Mutations at a nanobody interface with an anti-sigma factor

The helical site on this anti-sigma factor posed a mixed chemical problem: acidic and basic side chains lay beside exposed hydrophobic ones, and a binder had to accommodate all three.

Target sequence: MATVELRFSALPEHVRTARLVAAAVARRAGVDEAVLDEVRLAVGEACTRAVGLHQHVGITAPVKVSLIEEEKQFSIEVGDEAPHAVPGVKTSGDAVDELEAEEDEMGLAVISGLVDDVEVSAGEDGGLIRMTWPTASAVLPPI

Starting nanobody sequence: EVQLVESGGGVVQPGGSLRLSCVASRITFNYNDMAWYRQTPGNQRDWLATILDTGSPKYADSVKGRFTVSRDNAKNTVYLQMNSLRPEDTALYYCRDTDYNYWGQGTLVTVSS

Structure prediction before any mutation:
């Protein structure tokens, strides 16, 4: 298992670099060429969401992207440090909280449309989106 | 200040077609992935399509085969060609710059018999 970590300030111009690096590492890890555009777009969406959360809340801490190579899969984790609603605890009745929840669900819906294996965790200290793709071994046909 | 302006919305009968345009200003359009969304009252915005800076399109399952996204980088414009329109396609349609998370004001599409 090999892990590469990217940390960048919450600025849109760094999102472009992060998604290009993530796609390049995914290719190196053996992710199918046919889905590398989806990798690039999904990482871009996840990073853009994280940047927006930091900017909206006024968090100066960097956005974190982890690129995780395993035996048969490649994972990308995008972390933020913005406070998220605790699962099972609703803050309904606050229009700002409802808008943030809707924007959060919209971003996750886009990622889910691009990536089959998506896991989300969230808490008061931040959120994490984990996206996973299979990697394939080349198998040479017998002569 | 980045500005995205959608146009081309209107009223059309079921089975009809419309072409939406989104013109961007003050950015280098060649390097941005651009997307289309729609929203009905009381619902969140739904992703429809994204076109990469390379011209490669991706679509939500709900619109595959009916909608086509394209771009003309020389005009800083993204298009959404909508065919075989249905009443449920009635919505406010938004253009988005995915990298910078900029949104247009939207253009209204109404599909009614």

All structures and binding effects described here were computed, and none was measured. Residues are numbered sequentially along each chain, not by an antibody scheme. The starting nanobody served as the first running best.

Round 1 put glutamate in place of Tyr31 and glutamine in place of Asn101, and was predicted to be neutral. In CDR1, tyrosine had rested against target Arg16 and made a backbone hydrogen bond to target Arg19, whereas glutamate only grazed Arg19. In CDR3, glutamine preserved the contact with target Thr48. Neither mutation was kept.

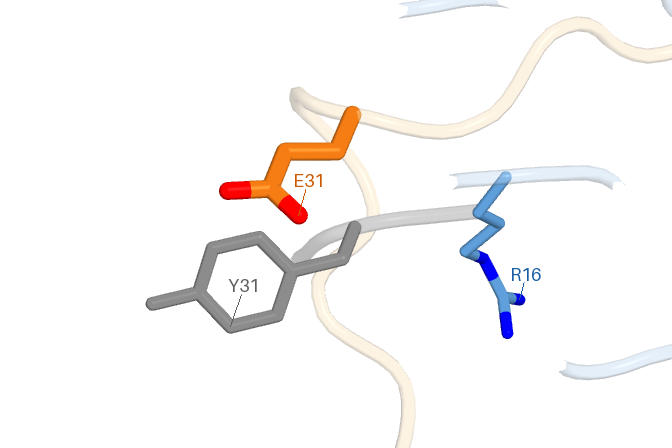
Glutamate in place of Tyr31 is shown near target Arg16, with the old side chain gray, the new one orange and the target blue. Here and below, any dashes link polar atoms that lie close in one sampled model; some don't hold up in repeat predictions, and the text doesn't count them.

With arginine in place of Lys58 and valine in place of Arg96, round 2 gave a far poorer predicted binder and was discarded. Lys58 in CDR2 had formed a salt bridge with target Glu38, and Arg96 in CDR3 another with target Glu45. The variant could not be placed reliably on the target, and neither mutation could be blamed alone.

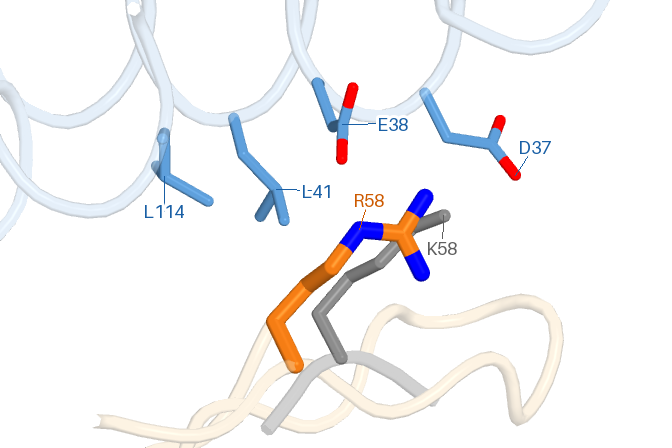
Arginine in place of Lys58 is shown with target Asp37, Glu38, Leu41 and Leu114.

Round 3 tried glutamate in place of Asp33 in CDR1 and valine in place of Thr50 in CDR2, and tied with the running best, which stayed. Both positions still touched target Leu41. The longer acid kept the salt bridge to target Arg19, but lost that to Arg40 and approached the like charge of Glu45.

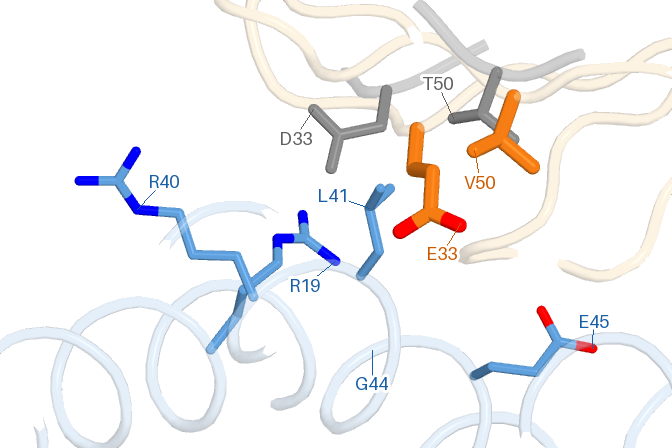
Glutamate in place of Asp33 and valine in place of Thr50 appear with target Arg19, Arg40, Leu41 and Glu45.

Aspartate in place of Lys58 and alanine in place of Asp99 made round 4 far inferior by the score, and both were dropped. No dependable binding geometry emerged. Plausibly, the new aspartate repelled target Glu38, while alanine could not replace the CDR3 salt bridge to target Arg19.

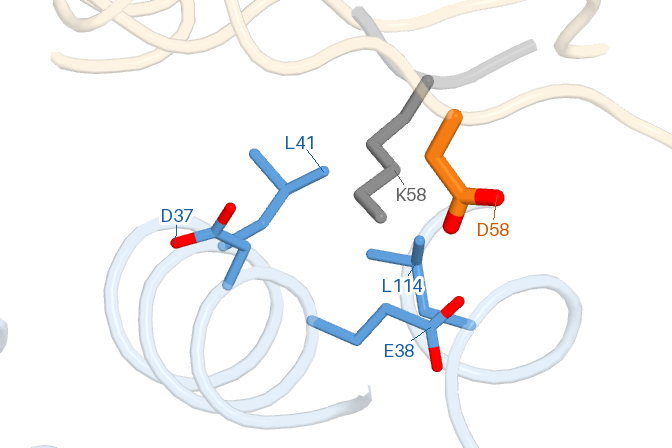
Aspartate in place of Lys58 is shown with target Asp37, Glu38, Leu41 and Leu114.

In round 5, tyrosine in place of Lys58 was predicted to be neutral and was not retained. The ring lay against target Glu38, Leu41 and Leu114, and a hydrogen bond to the Glu38 backbone replaced the salt bridge. The new contacts may have offset the losses, which included those of binder Asp33 and Leu52 with target Arg40.

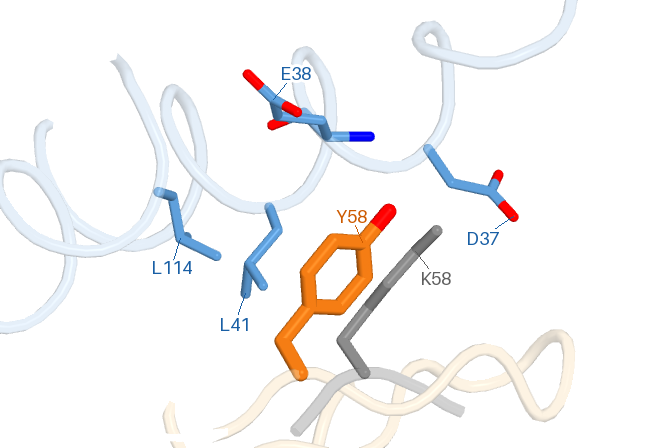
Tyrosine in place of Lys58 appears with target Asp37, Glu38, Leu41 and Leu114.

Round 6 put glutamine in place of Asp33, giving a far better predicted binder that became the running best. Salt bridges to target Arg19 and Arg40 gave way to packing against Arg19 and a hydrogen bond to the Leu41 backbone. Elsewhere, binder Ser56, Lys58 and Asp99 gained packing with target Asp37, Leu114 and Val15, respectively, suggesting a closer overall fit.

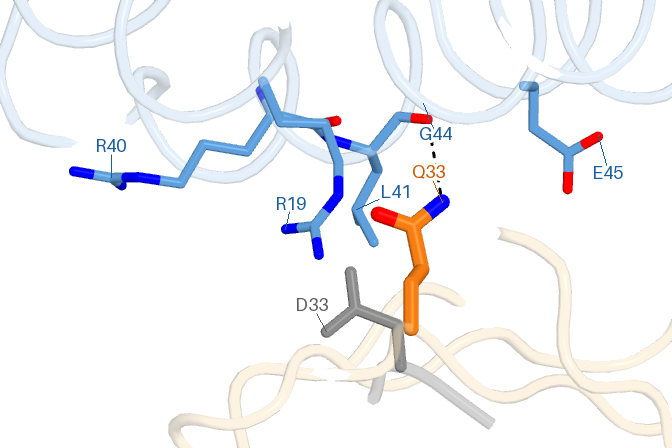
Glutamine in place of Asp33 is shown with target Arg19, Arg40, Leu41 and Glu45.

Round 7 combined serine in place of Leu52 with tryptophan in place of Asn101, a pair predicted to be strongly deleterious and set aside. In CDR2, the small serine still met target Asp37 and Leu41 but no longer reached Arg40. Tryptophan touched target Glu103 as well as Thr48, while binder Gln44 parted from target Glu102. Either lost packing or added bulk could have been responsible.

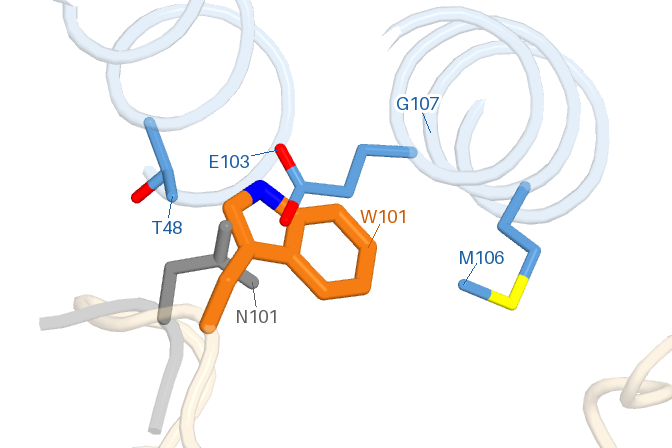
Tryptophan in place of Asn101 appears with target Thr48, Glu103, Met106 and Gly107.

Leucine in place of Tyr31, in round 8, made no appreciable difference by the score, so tyrosine stayed. Leucine maintained the packing against target Arg16 without the backbone hydrogen bond to Arg19, suggesting that neither that bond nor the ring was essential.

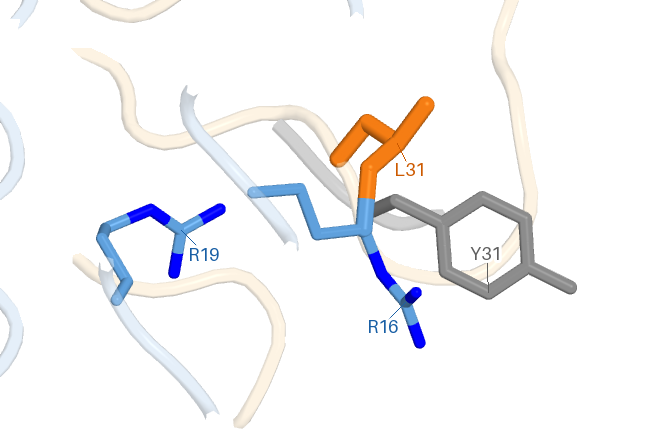
Leucine in place of Tyr31 is shown with target Arg16 and Arg19.

Round 9 introduced tyrosine in place of Leu52 and serine in place of Asp53, and was rejected as far inferior by the score. Leucine had nestled against target Asp37, Arg40 and Leu41, while the aspartate had only brushed Arg19. The variant's placement was too uncertain to show whether the larger ring caused crowding.

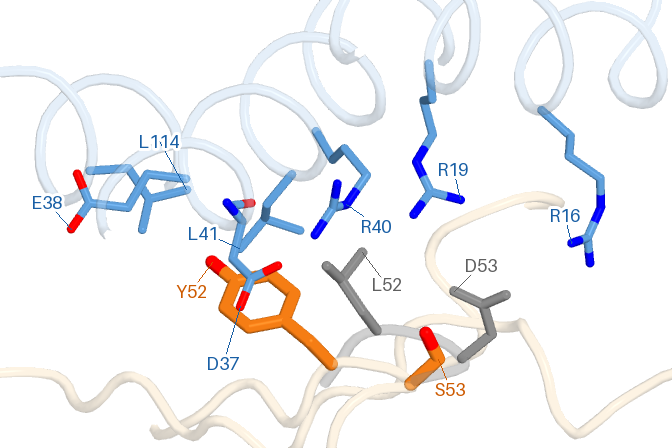
Tyrosine in place of Leu52 and serine in place of Asp53 appear with target Arg16, Arg19, Asp37, Arg40 and Leu41.

In round 10, valine in place of Lys58 was predicted to be beneficial and joined Gln33 in the running best. Valine gave up the salt bridge to target Glu38 and the contact with Leu114, lying against Asp37 and Leu41. Framework Trp47 and Arg45 gained contacts with target Leu41 and Met106, respectively. Binder Gln33 left target Leu41 and hydrogen-bonded to Arg19, which lost its bond to binder Tyr31. Compact hydrophobic packing may have been worth more here than the charge pair.

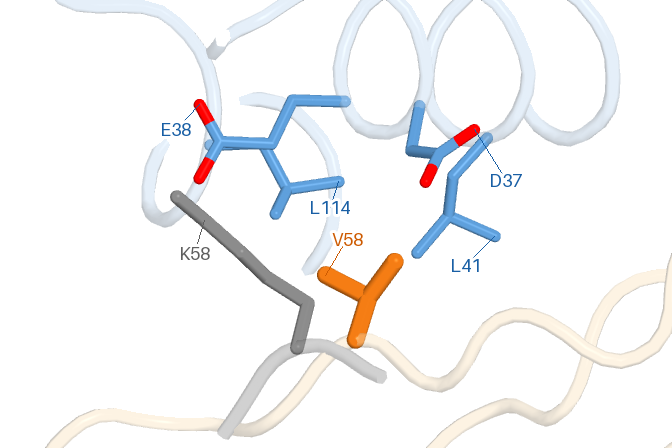
Valine in place of Lys58 is shown with target Asp37, Glu38, Leu41 and Leu114.

Isoleucine in place of Tyr100 yielded a poorer predicted binder in round 11 and was not kept. The CDR3 tyrosine had spanned target Pro12 and Glu13, whereas isoleucine reached only Pro12. A new hydrogen bond from binder Gln44 to target Glu105 apparently did not compensate.

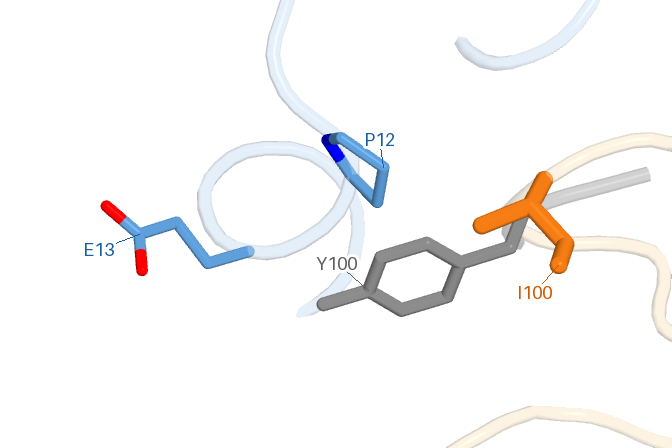
Isoleucine in place of Tyr100 appears with target Pro12 and Glu13.

Round 12, with asparagine in place of Ser56, was about level by the score and left the running best unchanged. Both CDR2 side chains hydrogen-bonded to target Asp37. Extra packing there, and between binder Gln44 and target Glu102, brought no evident advantage.

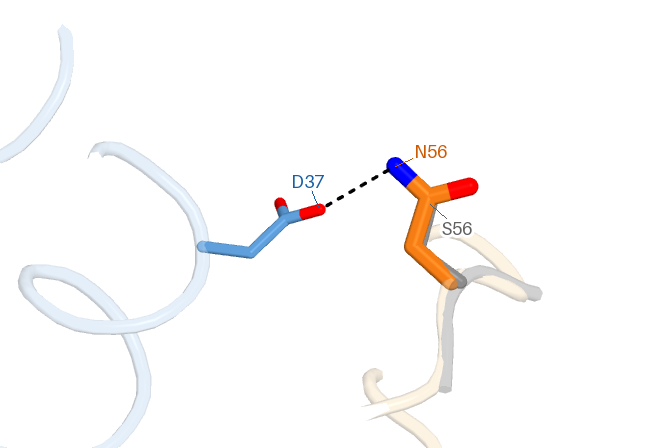
Asparagine in place of Ser56 is shown with target Asp37.

Round 13 put aspartate in place of Gln33 and alanine in place of Thr98; the design was superior by the score and became the running best. Aspartate restored the salt bridge to target Arg19, and binder Tyr31 regained its backbone hydrogen bond there. In CDR3, alanine kept the backbone hydrogen bond to target Thr48, while binder Asp99 lost contact with target Val15. The contrast with round 6 might have reflected the presence of Val58 or a benefit from alanine, but neither new mutation was tested alone.

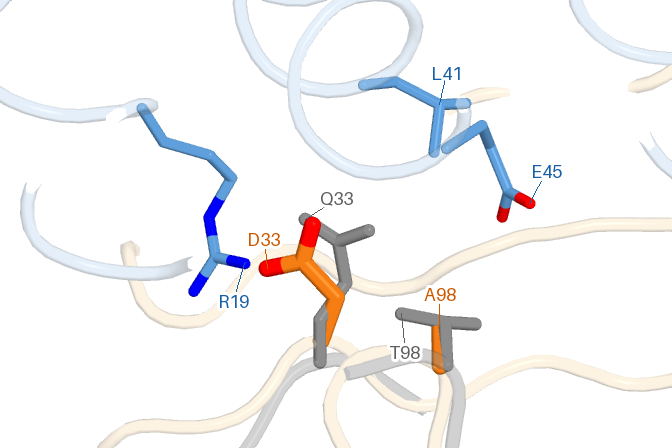
Aspartate in place of Gln33 and alanine in place of Thr98 appear with target Arg19, Leu41 and Glu45.

Asparagine in place of Arg96, in round 14, was predicted to be strongly deleterious and was dropped. The short, neutral side chain lost the salt bridge to target Glu45 and found no stable partner. The nanobody shifted, its Asp33 losing packing with target Arg19 and its Leu52 with target Arg40 and Leu41. Arginine therefore seemed to anchor the orientation.

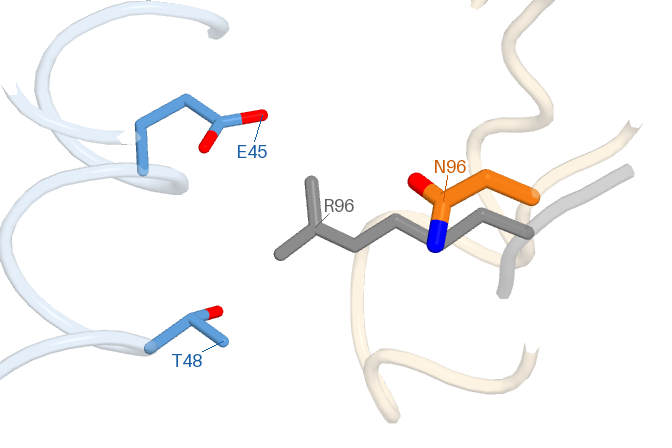
Asparagine in place of Arg96 is shown with target Glu45 and Thr48.

Round 15 tested serine in place of Asp99 and produced a far poorer predicted binder, so aspartate remained. The salt bridge to target Arg19 became a simple hydrogen bond, implying that the negative charge itself mattered.

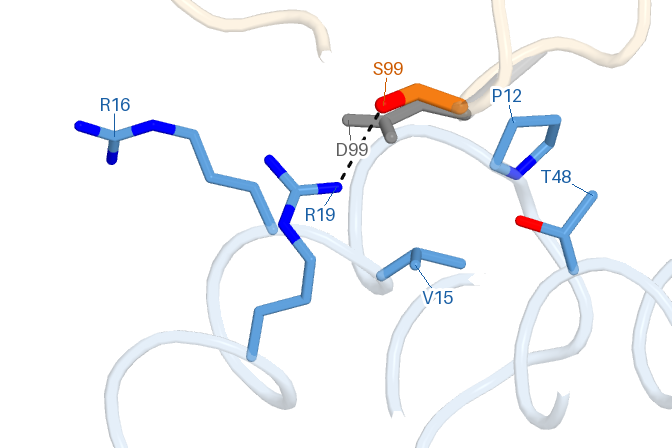
Serine in place of Asp99 appears with target Pro12, Val15, Arg16, Arg19 and Thr48.

The best design overall came from round 13 and was a far better predicted binder than the start. Because position 33 had reverted, it differed only by valine in place of Lys58 and alanine in place of Thr98.

Final sequence: EVQLVESGGGVVQPGGSLRLSCVASRITFNYNDMAWYRQTPGNQRDWLATILDTGSPVYADSVKGRFTVSRDNAKNTVYLQMNSLRPEDTALYYCRDADYNYWGQGTLVTVSS

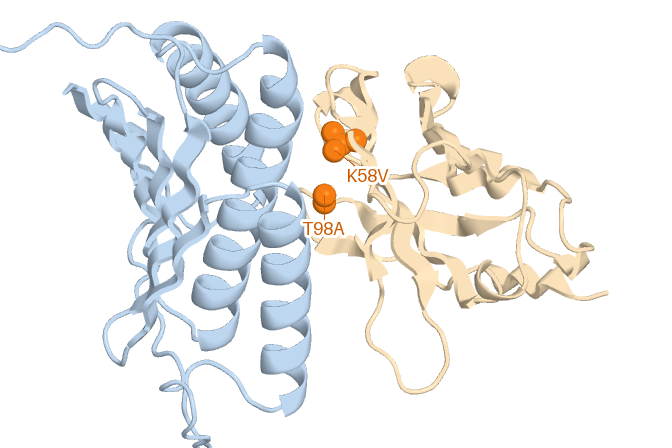
The final complex is shown with the target pale blue, the binder pale orange and side chains that differ from the start as orange spheres.

The predictions most clearly favored complementary charges in CDR3: binder Arg96 facing target Glu45, and binder Asp99 facing target Arg19. They also favored compact, hydrophobic Val58 beside target Leu41 and a broad ring at binder position 100 over target Pro12. Binder Trp47, Thr50 and Leu52 completed the packing around target Leu41, and framework Arg45 and Trp103 covered target Met106. Aspartate or glutamine served at binder position 33, depending on the accompanying residues, alanine sufficed for the backbone contact at 98, and positions 31 and 56 tolerated the changes tried. The predictions argued against neutralizing Arg96 or Asp99, shrinking Tyr100 and, less certainly because it changed only in paired mutations, replacing Leu52 with a much smaller or larger side chain.